The target is a glyoxalase from Pseudomonadota.

Target sequence: MIGYITLGSDDPHGAAPFYDAVFGALGGTRSHTTETLAAWDFGPLRPQVMLTVPFEGAAASGNGSMVALMAPDPETVDRVHALALNQGAADEGAPGPRGPDFYAGYFRTPDGHKMNLFAVG

Starting antibody Fv, with heavy (H:) and light (L:) chains each numbered sequentially: VH: QVQLQQSGSEMARPGASVKLPCKASGDTNNFLSIHWVKQRHGHGPEWIGNIFFSYGYTNYAEKFKNKVTLTVDRSSRTVYMHLSRLTSEDSAVYYCTRFIEAELYFYWGQGTSLTVSS VL: DILMTQTPLSLPVSLGDQASISCRSSQNLLNGDGNSLLEWYLQRPGQSPKLLIYKASNRFSGVPDRFSGSGSGTDFTLKISRVEAEDLGIYYCFQSLQLPLTFGGGTKLEIK

Backbone model:
Amino acid sequence: MIGYITLGSDDPHGAAPFYDAVFGALGGTRSHTTETLAAWDFGPLRPQVMLTVPFEGAAASGNGSMVALMAPDPETVDRVHALALNQGAADEGAPGPRGPDFYAGYFRTPDGHKMNLFAVG
Amino acid sequence: QVQLQQSGSEMARPGASVKLPCKASGDTNNFLSIHWVKQRHGHGPEWIGNIFFSYGYTNYAEKFKNKVTLTVDRSSRTVYMHLSRLTSEDSAVYYCTRFIEAELYFYWGQGTSLTVSS
Amino acid sequence: DILMTQTPLSLPVSLGDQASISCRSSQNLLNGDGNSLLEWYLQRPGQSPKLLIYKASNRFSGVPDRFSGSGSGTDFTLKISRVEAEDLGIYYCFQSLQLPLTFGGGTKLEIK
């Protein structure tokens, strides 16, 4: 099972407020913060998401990588996607049905990480 | 490439229950959902519901909520459609189908012909 | 629920005729990525439905080029440039955008 995911950031402390807003809307809380790391917890037995300064070089997202954030319903997808954009994310695909199994909206964080919000049904 | 294997024919008596398998083989992923479609002879197709292979979440058309239960056995990679309290109106071909997300179309199993008669 | 309305219900033709079948949806079928999630099927007598067209206009592998799909939003058309005997049967449109998945009522393509 996934224990945690790390995302590179040149300034995890400065970037944290964006993730506080978006992850907080999904029930996440910031559990740990240092000069080089910020982490969010989503409850027992759920993966953490961490921002960390890379060991070498500037932070970058991996080509083809995406973190998919599960929401309970399409209304939450709409609301949190709008929140992400208001907090500085770039729109990578407005919320809407994508097919019979999938309602999703896509965004790119200020740190350049691609994410979606999705609901099933 | 995903393939969907269904039994060819099933027979049952009125009032009984039946369990129709749909085995997925080939490529499977965490977002695979199996949909079921009913077609009575001389009628158009009707969507019954779906189940997520990895997650077990289900959705049902209102008409089928009290008739159908969908389950998954991950070890055998098989989805089952359970039909209860069978009547002659349940006599139909039942297709399992899968949406191919990379291509945006449905792939269909060959169908199971269910006959409910005394 | 997305209502799918096909016209005509019956379409008598002579072999070699051009045929046109209309499908209208009660809601826009464009998904968030800009694709129209509409499919066309042919069901020949005694057979299972066969996919002809997906994404409104994409011909499925092995489908003859006399079949073409067009339209977007809520109005869609299937055309057959020259009807052959193997094209006879019932045509269904089908939306795959959202649950419940819904089919059109069917169009029977028949000789006369």
């Amino acid at each position: 099972m996934i224990g945690y995911i790390t995302l590179g950031s040149d300034d995890p402390h400065g970037a944290a407020p964006f993730y506080d807003a978006v992850f907080g809307a999904l029930g996440g809380t910031r559990s740990h913060t240092t000069e080089t790391l910020a982490a969010w917890d989503f409850g027992p037995l759920r993966p953490q998401v961490m921002l960390t300064v890379p060991f070498e070089g500037a932070a970058a997202s991996g080509n083809g990588s995406m973190v998919a954030l599960m929401a309970p319903d399409p209304e939450t997808v709409d609301r949190v996607h709008a929140l992400a954009l208001n907090q500085g994310a770039a729109d990578e695909g407005a919320p809407g049905p994508r097919g019979p199994d999938f309602y999703a909206g896509y965004f790119r964080t200020p740190d350049g990480h691609k994410m979606n919000l999705f609901a099933v049904g | 490439q995903v393939q969907l294997q269904q039994s060819g024919s099933e027979m049952a008596r009125p009032g009984a229950s039946v369990k129709l398998p749909c085995k997925a083989s080939g490529d499977t992923n965490n977002f695979l959902s199996i949909h079921w479609v009913k077609q009575r002879h001389g009628h158009g197709p009707e969507w019954i519901g779906n189940i997520f292979f990895s997650y077990g979440y289900t959705n049902y058309a209102e008409k089928f909520k009290n008739k159908v239960t969908l389950t998954v056995d991950r070890s055998s990679r098989t989805v089952y459609m359970h039909l209860s309290r069978l009547t002659s109106e349940d006599s139909a071909v039942y297709y399992c189908t899968r949406f191919i997300e990379a291509e945006l179309y449905f792939y269909w199993g060959q169908g199971t012909s269910l006959t409910v008669s005394s | 629920d997305i209502l799918m309305t096909q016209t005509p219900l019956s379409l008598p033709v002579s072999l070699g005729d051009q045929a046109s079948i209309s499908c209208r949806s009660s809601q826009n079928l464009l998904n968030g990525d800009g694709n129209s999630l509409l499919e066309w099927y042919l069901q020949r007598p005694g057979q299972s439905p066969k996919l002809l067209i997906y994404k409104a206009s994409n011909r499925f592998s092995g489908v003859p080029d006399r079949f073409s799909g067009s339209g977007s939003g809520t109005d869609f058309t299937l055309k057959i440039s020259r009807v052959e005997a193997e094209d006879l049967g019932i045509y269904y449109c089908f939306q795959s955008l959202q649950l419940p998945l819904t089919f059109g009522g069917g169009t029977k393509l028949e000789i006369k």

All structures and binding effects here are computational predictions, with no experimental measurements behind them.

Problem: What does H:F99W/L:L101Y, which puts larger aromatic side chains into CDR-H3 and CDR-L3, do to the starting design?

Solution: The pair is predicted to weaken binding. Neither the starting antibody nor the mutant settles into a reliable position on the target, so there are no trustworthy contacts to explain the difference. The starting design remains the running best.

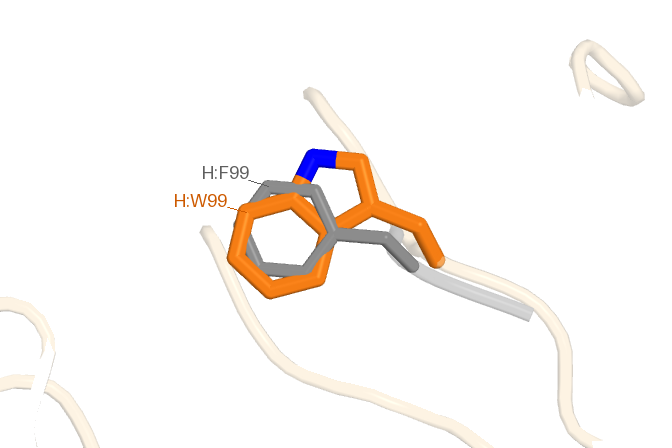
Close-up of H:F99W with the old binder laid onto the new pose, the old side chain in gray and the new one in orange; target residues, blue in the close-ups, are too distant to be drawn here. Throughout, dashed lines are the polar contacts of just the one model drawn; only those that persist from model to model count as bonds in the text.

Problem: How does the antibody fare with H:H35Y in CDR-H1 and H:F99E in CDR-H3?

Solution: Predicted affinity decreases. One mutation enlarges a ring and the other replaces a hydrophobic ring with a negative charge. The placement on the target is still uncertain, so the cause is unclear, and both mutations are dropped.

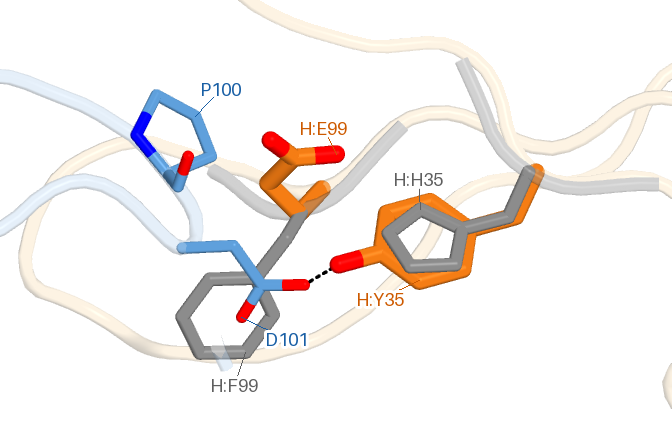
H:H35Y/H:F99E near target P100 and D101, with the old binder laid onto the new pose.

Problem: What happens when two CDR-L3 leucines change, in L:L97Q/L:L99F?

Solution: This variant is predicted to bind worse. Glutamine makes one position polar and phenylalanine makes the other bulkier, but again there is no dependable model of the complex to interpret. The running best is unchanged.

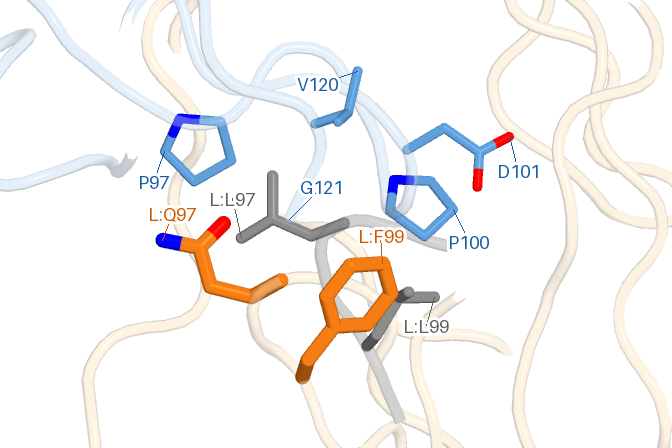
L:L97Q/L:L99F with target P97, P100, D101, V120 and G121.

Problem: What is the effect of H:S33G in CDR-H1 together with H:E101Q in CDR-H3?

Solution: The result is a predicted gain, and the antibody now takes up a credible pose. H:Q101 hydrogen bonds to the backbone of target R98 and rests against target F102, while H:G33 just brushes target D101.

Glutamine is about the size of glutamate, but it is neutral and can donate hydrogen bonds as well as accept them, which may suit an exposed stretch of backbone. Glycine may leave room for the target's aspartate. The trial cannot divide the credit, and both mutations enter the running best.

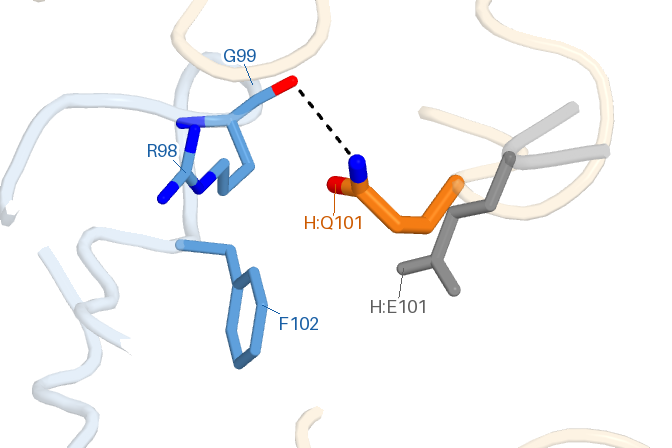
H:E101Q beside target R98, G99 and F102.

Problem: What follows from pairing H:G33Q with L:N31S in CDR-L1?

Solution: There is a large predicted loss, and the pose becomes unreliable again. In the running best, L:N31 lies against target R98 and hydrogen bonds to its backbone, and the shorter serine may not reach as far. Glutamine at H:33 also adds a long side chain where glycine sits close to target D101. Either change could be responsible, and neither is kept.

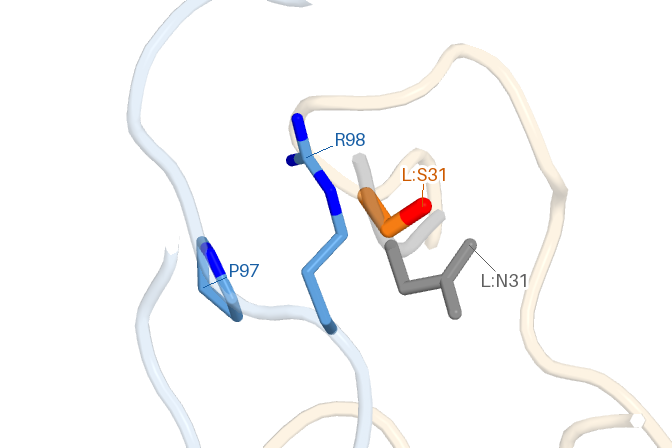
L:N31S with target P97 and R98.

Problem: What does a positive charge in CDR-L3, introduced by L:Q98R, do?

Solution: Predicted affinity is essentially unchanged. The glutamine has no consistent contact with the target, whereas the arginine lies against target P97, and L:L101 picks up a contact with target P100. A longer side chain can evidently reach the surface without a net benefit. The running best keeps L:Q98.

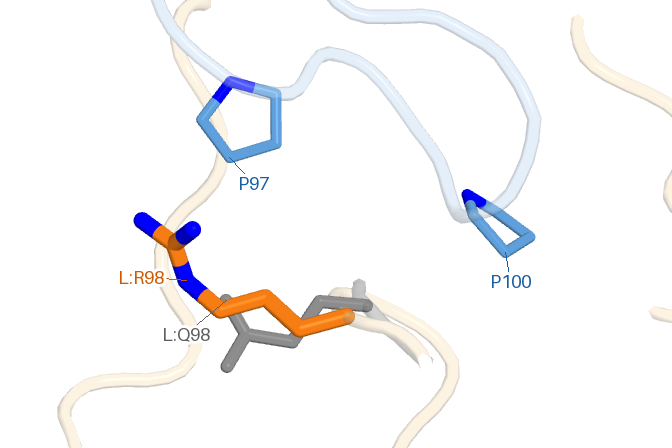
L:Q98R with target P97 and P100.

Problem: How does the design respond to L:G32P in CDR-L1 and L:S96T in CDR-L3?

Solution: The pair is predicted to strengthen binding. The backbone of L:G32 hydrogen bonds to target P97 and R98. Proline gives up those bonds and instead fits its ring against target G96, P97 and R98. Next door, L:D33 comes to lie against R98 as L:N31 stops doing so, and L:L101 meets target P100. At L:96, threonine only grazes target G99 and P100, much as serine does.

Proline restricts a loop's flexibility and offers a compact nonpolar surface, a plausible match for this stretch of strand. The contacts point toward L:P32, although the threonine's share is not isolated. Both mutations are carried forward.

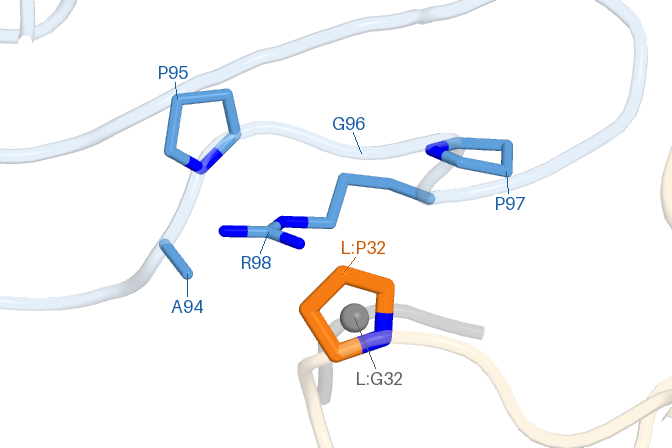
L:G32P alongside target residues A94 through R98.

Problem: What comes of placing aromatic rings in both CDR1 loops with H:G33H/L:P32F?

Solution: Predicted affinity falls. H:H33 reaches target D101 and V120 and hydrogen bonds to the V120 backbone, far more contact than glycine makes. Its neighbors lose out, however: H:F31 no longer sits against V120, and H:H35 and H:F52 no longer sit against D101. On the light chain, L:F32 makes a backbone hydrogen bond with target P97 and still touches R98, but lacks proline's close fit over G96 and P97.

The histidine may be displacing useful neighbors, the proline may be missed, or both. The running best retains H:G33 and L:P32.

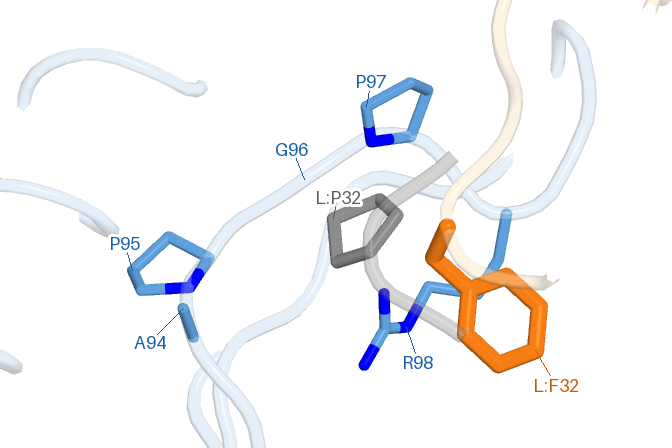
L:P32F alongside target residues A94 through R98.

Problem: What does exchanging a CDR-H2 tyrosine for lysine, H:Y57K, do?

Solution: The mutant is predicted to bind better. Tyrosine leans on target V120, whereas lysine hydrogen bonds to that residue's backbone. A flexible side chain with a charged, hydrogen-donating tip seems to suit this end of the target chain better than a rigid ring. The gain comes even though L:N31 loses its hydrogen bond to the backbone of target R98. H:K57 joins the running best.

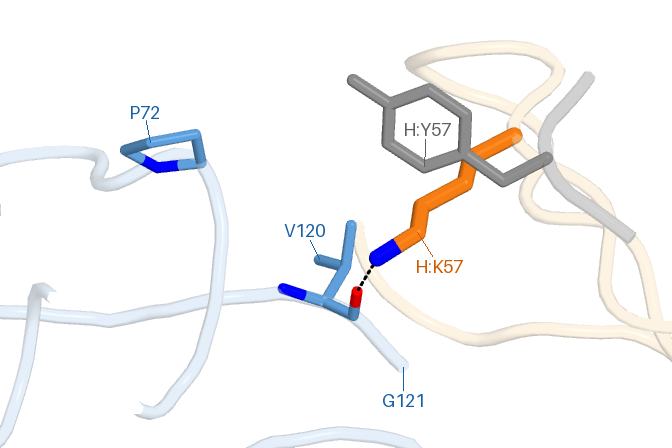
H:Y57K with target P72, V120 and G121.

Problem: Does removing a methyl group in CDR-H1, through H:T28S, make a difference?

Solution: Predicted binding stays about level. Neither threonine nor serine makes a lasting contact with the target, which fits a position outside the interface. H:T28 stays.

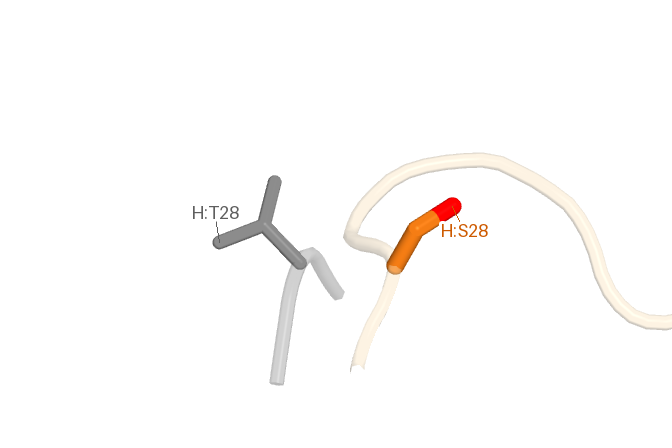
H:T28S, with no target residue near enough to be drawn.

Problem: What is the outcome of H:L32F in CDR-H1 combined with H:F99Y in CDR-H3?

Solution: Predicted affinity increases. H:F32 lightly touches target D101, where leucine has no stable contact, and H:Y99 covers target G99 and P100 just as phenylalanine does. Much of the change is around them. H:H35 now lies against P100 and H:N59 hydrogen bonds to the backbone of target G121, while H:N50 loses its hydrogen bond to D101 and H:F52 leaves G121.

The gain may come from a small resettling of the heavy chain, but it cannot be assigned to either mutation. Both become part of the running best.

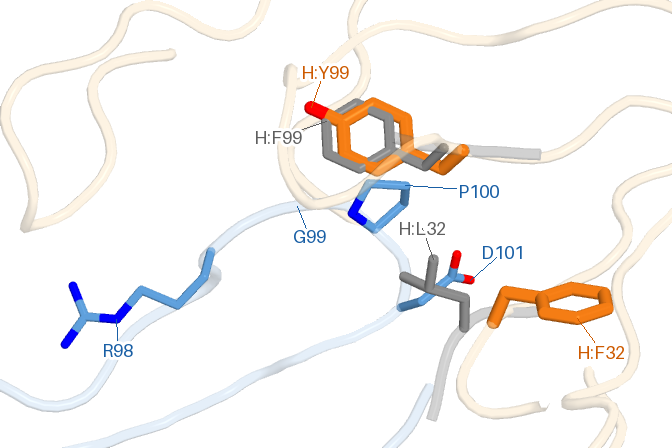
H:L32F/H:F99Y with target R98, G99, P100 and D101.

Problem: How does H:G33N, paired with H:N50H in CDR-H2, compare with the running best?

Solution: It gives a predicted loss. By this stage H:G33 hydrogen bonds to target D101 through its own backbone. Asparagine also bonds to D101 and presses against it, while H:H50 rests on target G121, which H:N50 only skims. H:F31 gains contact with target M70, and H:Q101 with target F102.

Against that, H:H35 loses target P100, H:F52 loses D101 and H:Y55 loses target V120. As with histidine at H:33, added bulk may be disturbing the surrounding fit, though the second mutation could also be the cause. Neither is retained.

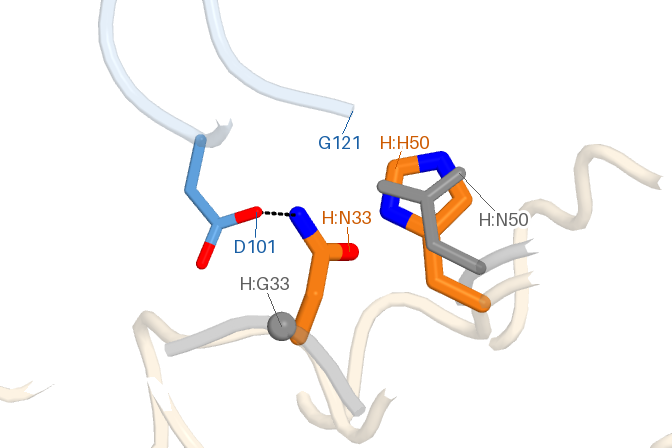
H:G33N/H:N50H near target D101 and G121.

Problem: What happens with a smaller, more polar ring in CDR-H2, from H:F52H?

Solution: The mutation is predicted to strengthen binding. Phenylalanine touches both target D101 and V120, while histidine keeps only V120. The contacts alone do not explain the gain, but one possibility is that the charged aspartate is better off without a hydrophobic ring against it. H:H52 is carried forward.

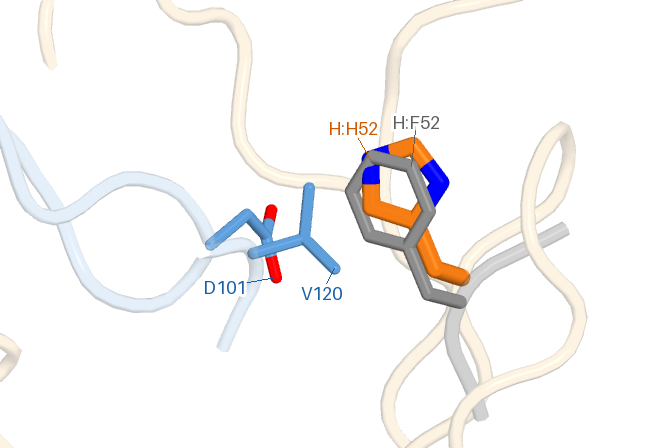
H:F52H with target D101 and V120.

Problem: What does shortening a CDR-H2 side chain with H:N50S do?

Solution: There is no appreciable change in predicted affinity. Asparagine makes only glancing contact with target D101 and G121, and serine makes none that persists, so this side chain appears to contribute little. The running best keeps H:N50.

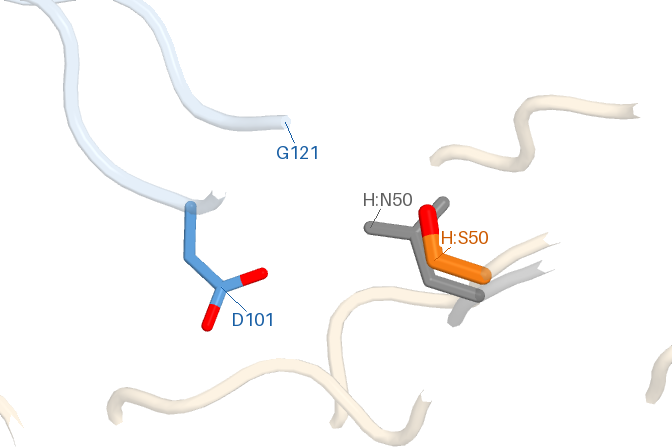
H:N50S with target D101 and G121.

The best design overall carries H:L32F/H:S33G/H:F52H/H:Y57K/H:F99Y/H:E101Q and L:G32P/L:S96T. It is predicted to bind far better than the starting antibody, and its interface is modelled with confidence.

Final sequence: VH: QVQLQQSGSEMARPGASVKLPCKASGDTNNFFGIHWVKQRHGHGPEWIGNIHFSYGKTNYAEKFKNKVTLTVDRSSRTVYMHLSRLTSEDSAVYYCTRYIQAELYFYWGQGTSLTVSS VL: DILMTQTPLSLPVSLGDQASISCRSSQNLLNPDGNSLLEWYLQRPGQSPKLLIYKASNRFSGVPDRFSGSGSGTDFTLKISRVEAEDLGIYYCFQTLQLPLTFGGGTKLEIK

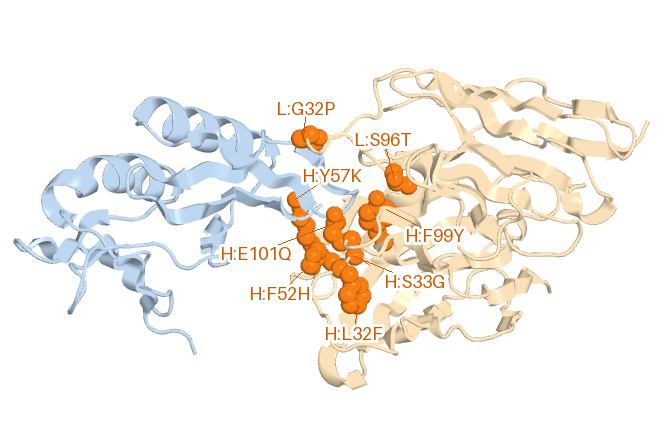
The whole final complex, with the target in pale blue, the binder in pale orange and the side chains that differ from the start as orange spheres.

The predictions favor a binder that follows the target from G96 to D101 and also covers the patch around V120. Along the strand, they favor compact nonpolar side chains, with L:P32 against target G96 to R98 and L:L97 against P97. Target R98 takes a salt bridge from L:D33, and neutral amides at L:N31 and H:Q101 bond to the backbones of P97 and R98, respectively. Target P100 is surrounded by H:H35, H:Y99, H:F106 and L:L101, while D101 is hydrogen bonded by H:H35 and the backbone of H:G33.

On the neighboring patch, the predictions favor rings for nonpolar contact. H:F31 meets target F102, F118 and V120, H:Y55 meets M70 and V120, and the smaller, polar H:H52 meets V120. The target backbone at V120 and G121 suits hydrogen-bonding side chains, here H:K57 and H:N59.

The main thing to avoid appears to be crowding around target D101. Every larger replacement for H:G33 comes with a predicted loss, although each is paired with another mutation, and phenylalanine is predicted to do worse than histidine at H:52. The substitutions H:T28S, H:N50S and L:Q98R make little difference, and an extra contact is no guarantee of a predicted gain, especially when neighboring residues lose theirs.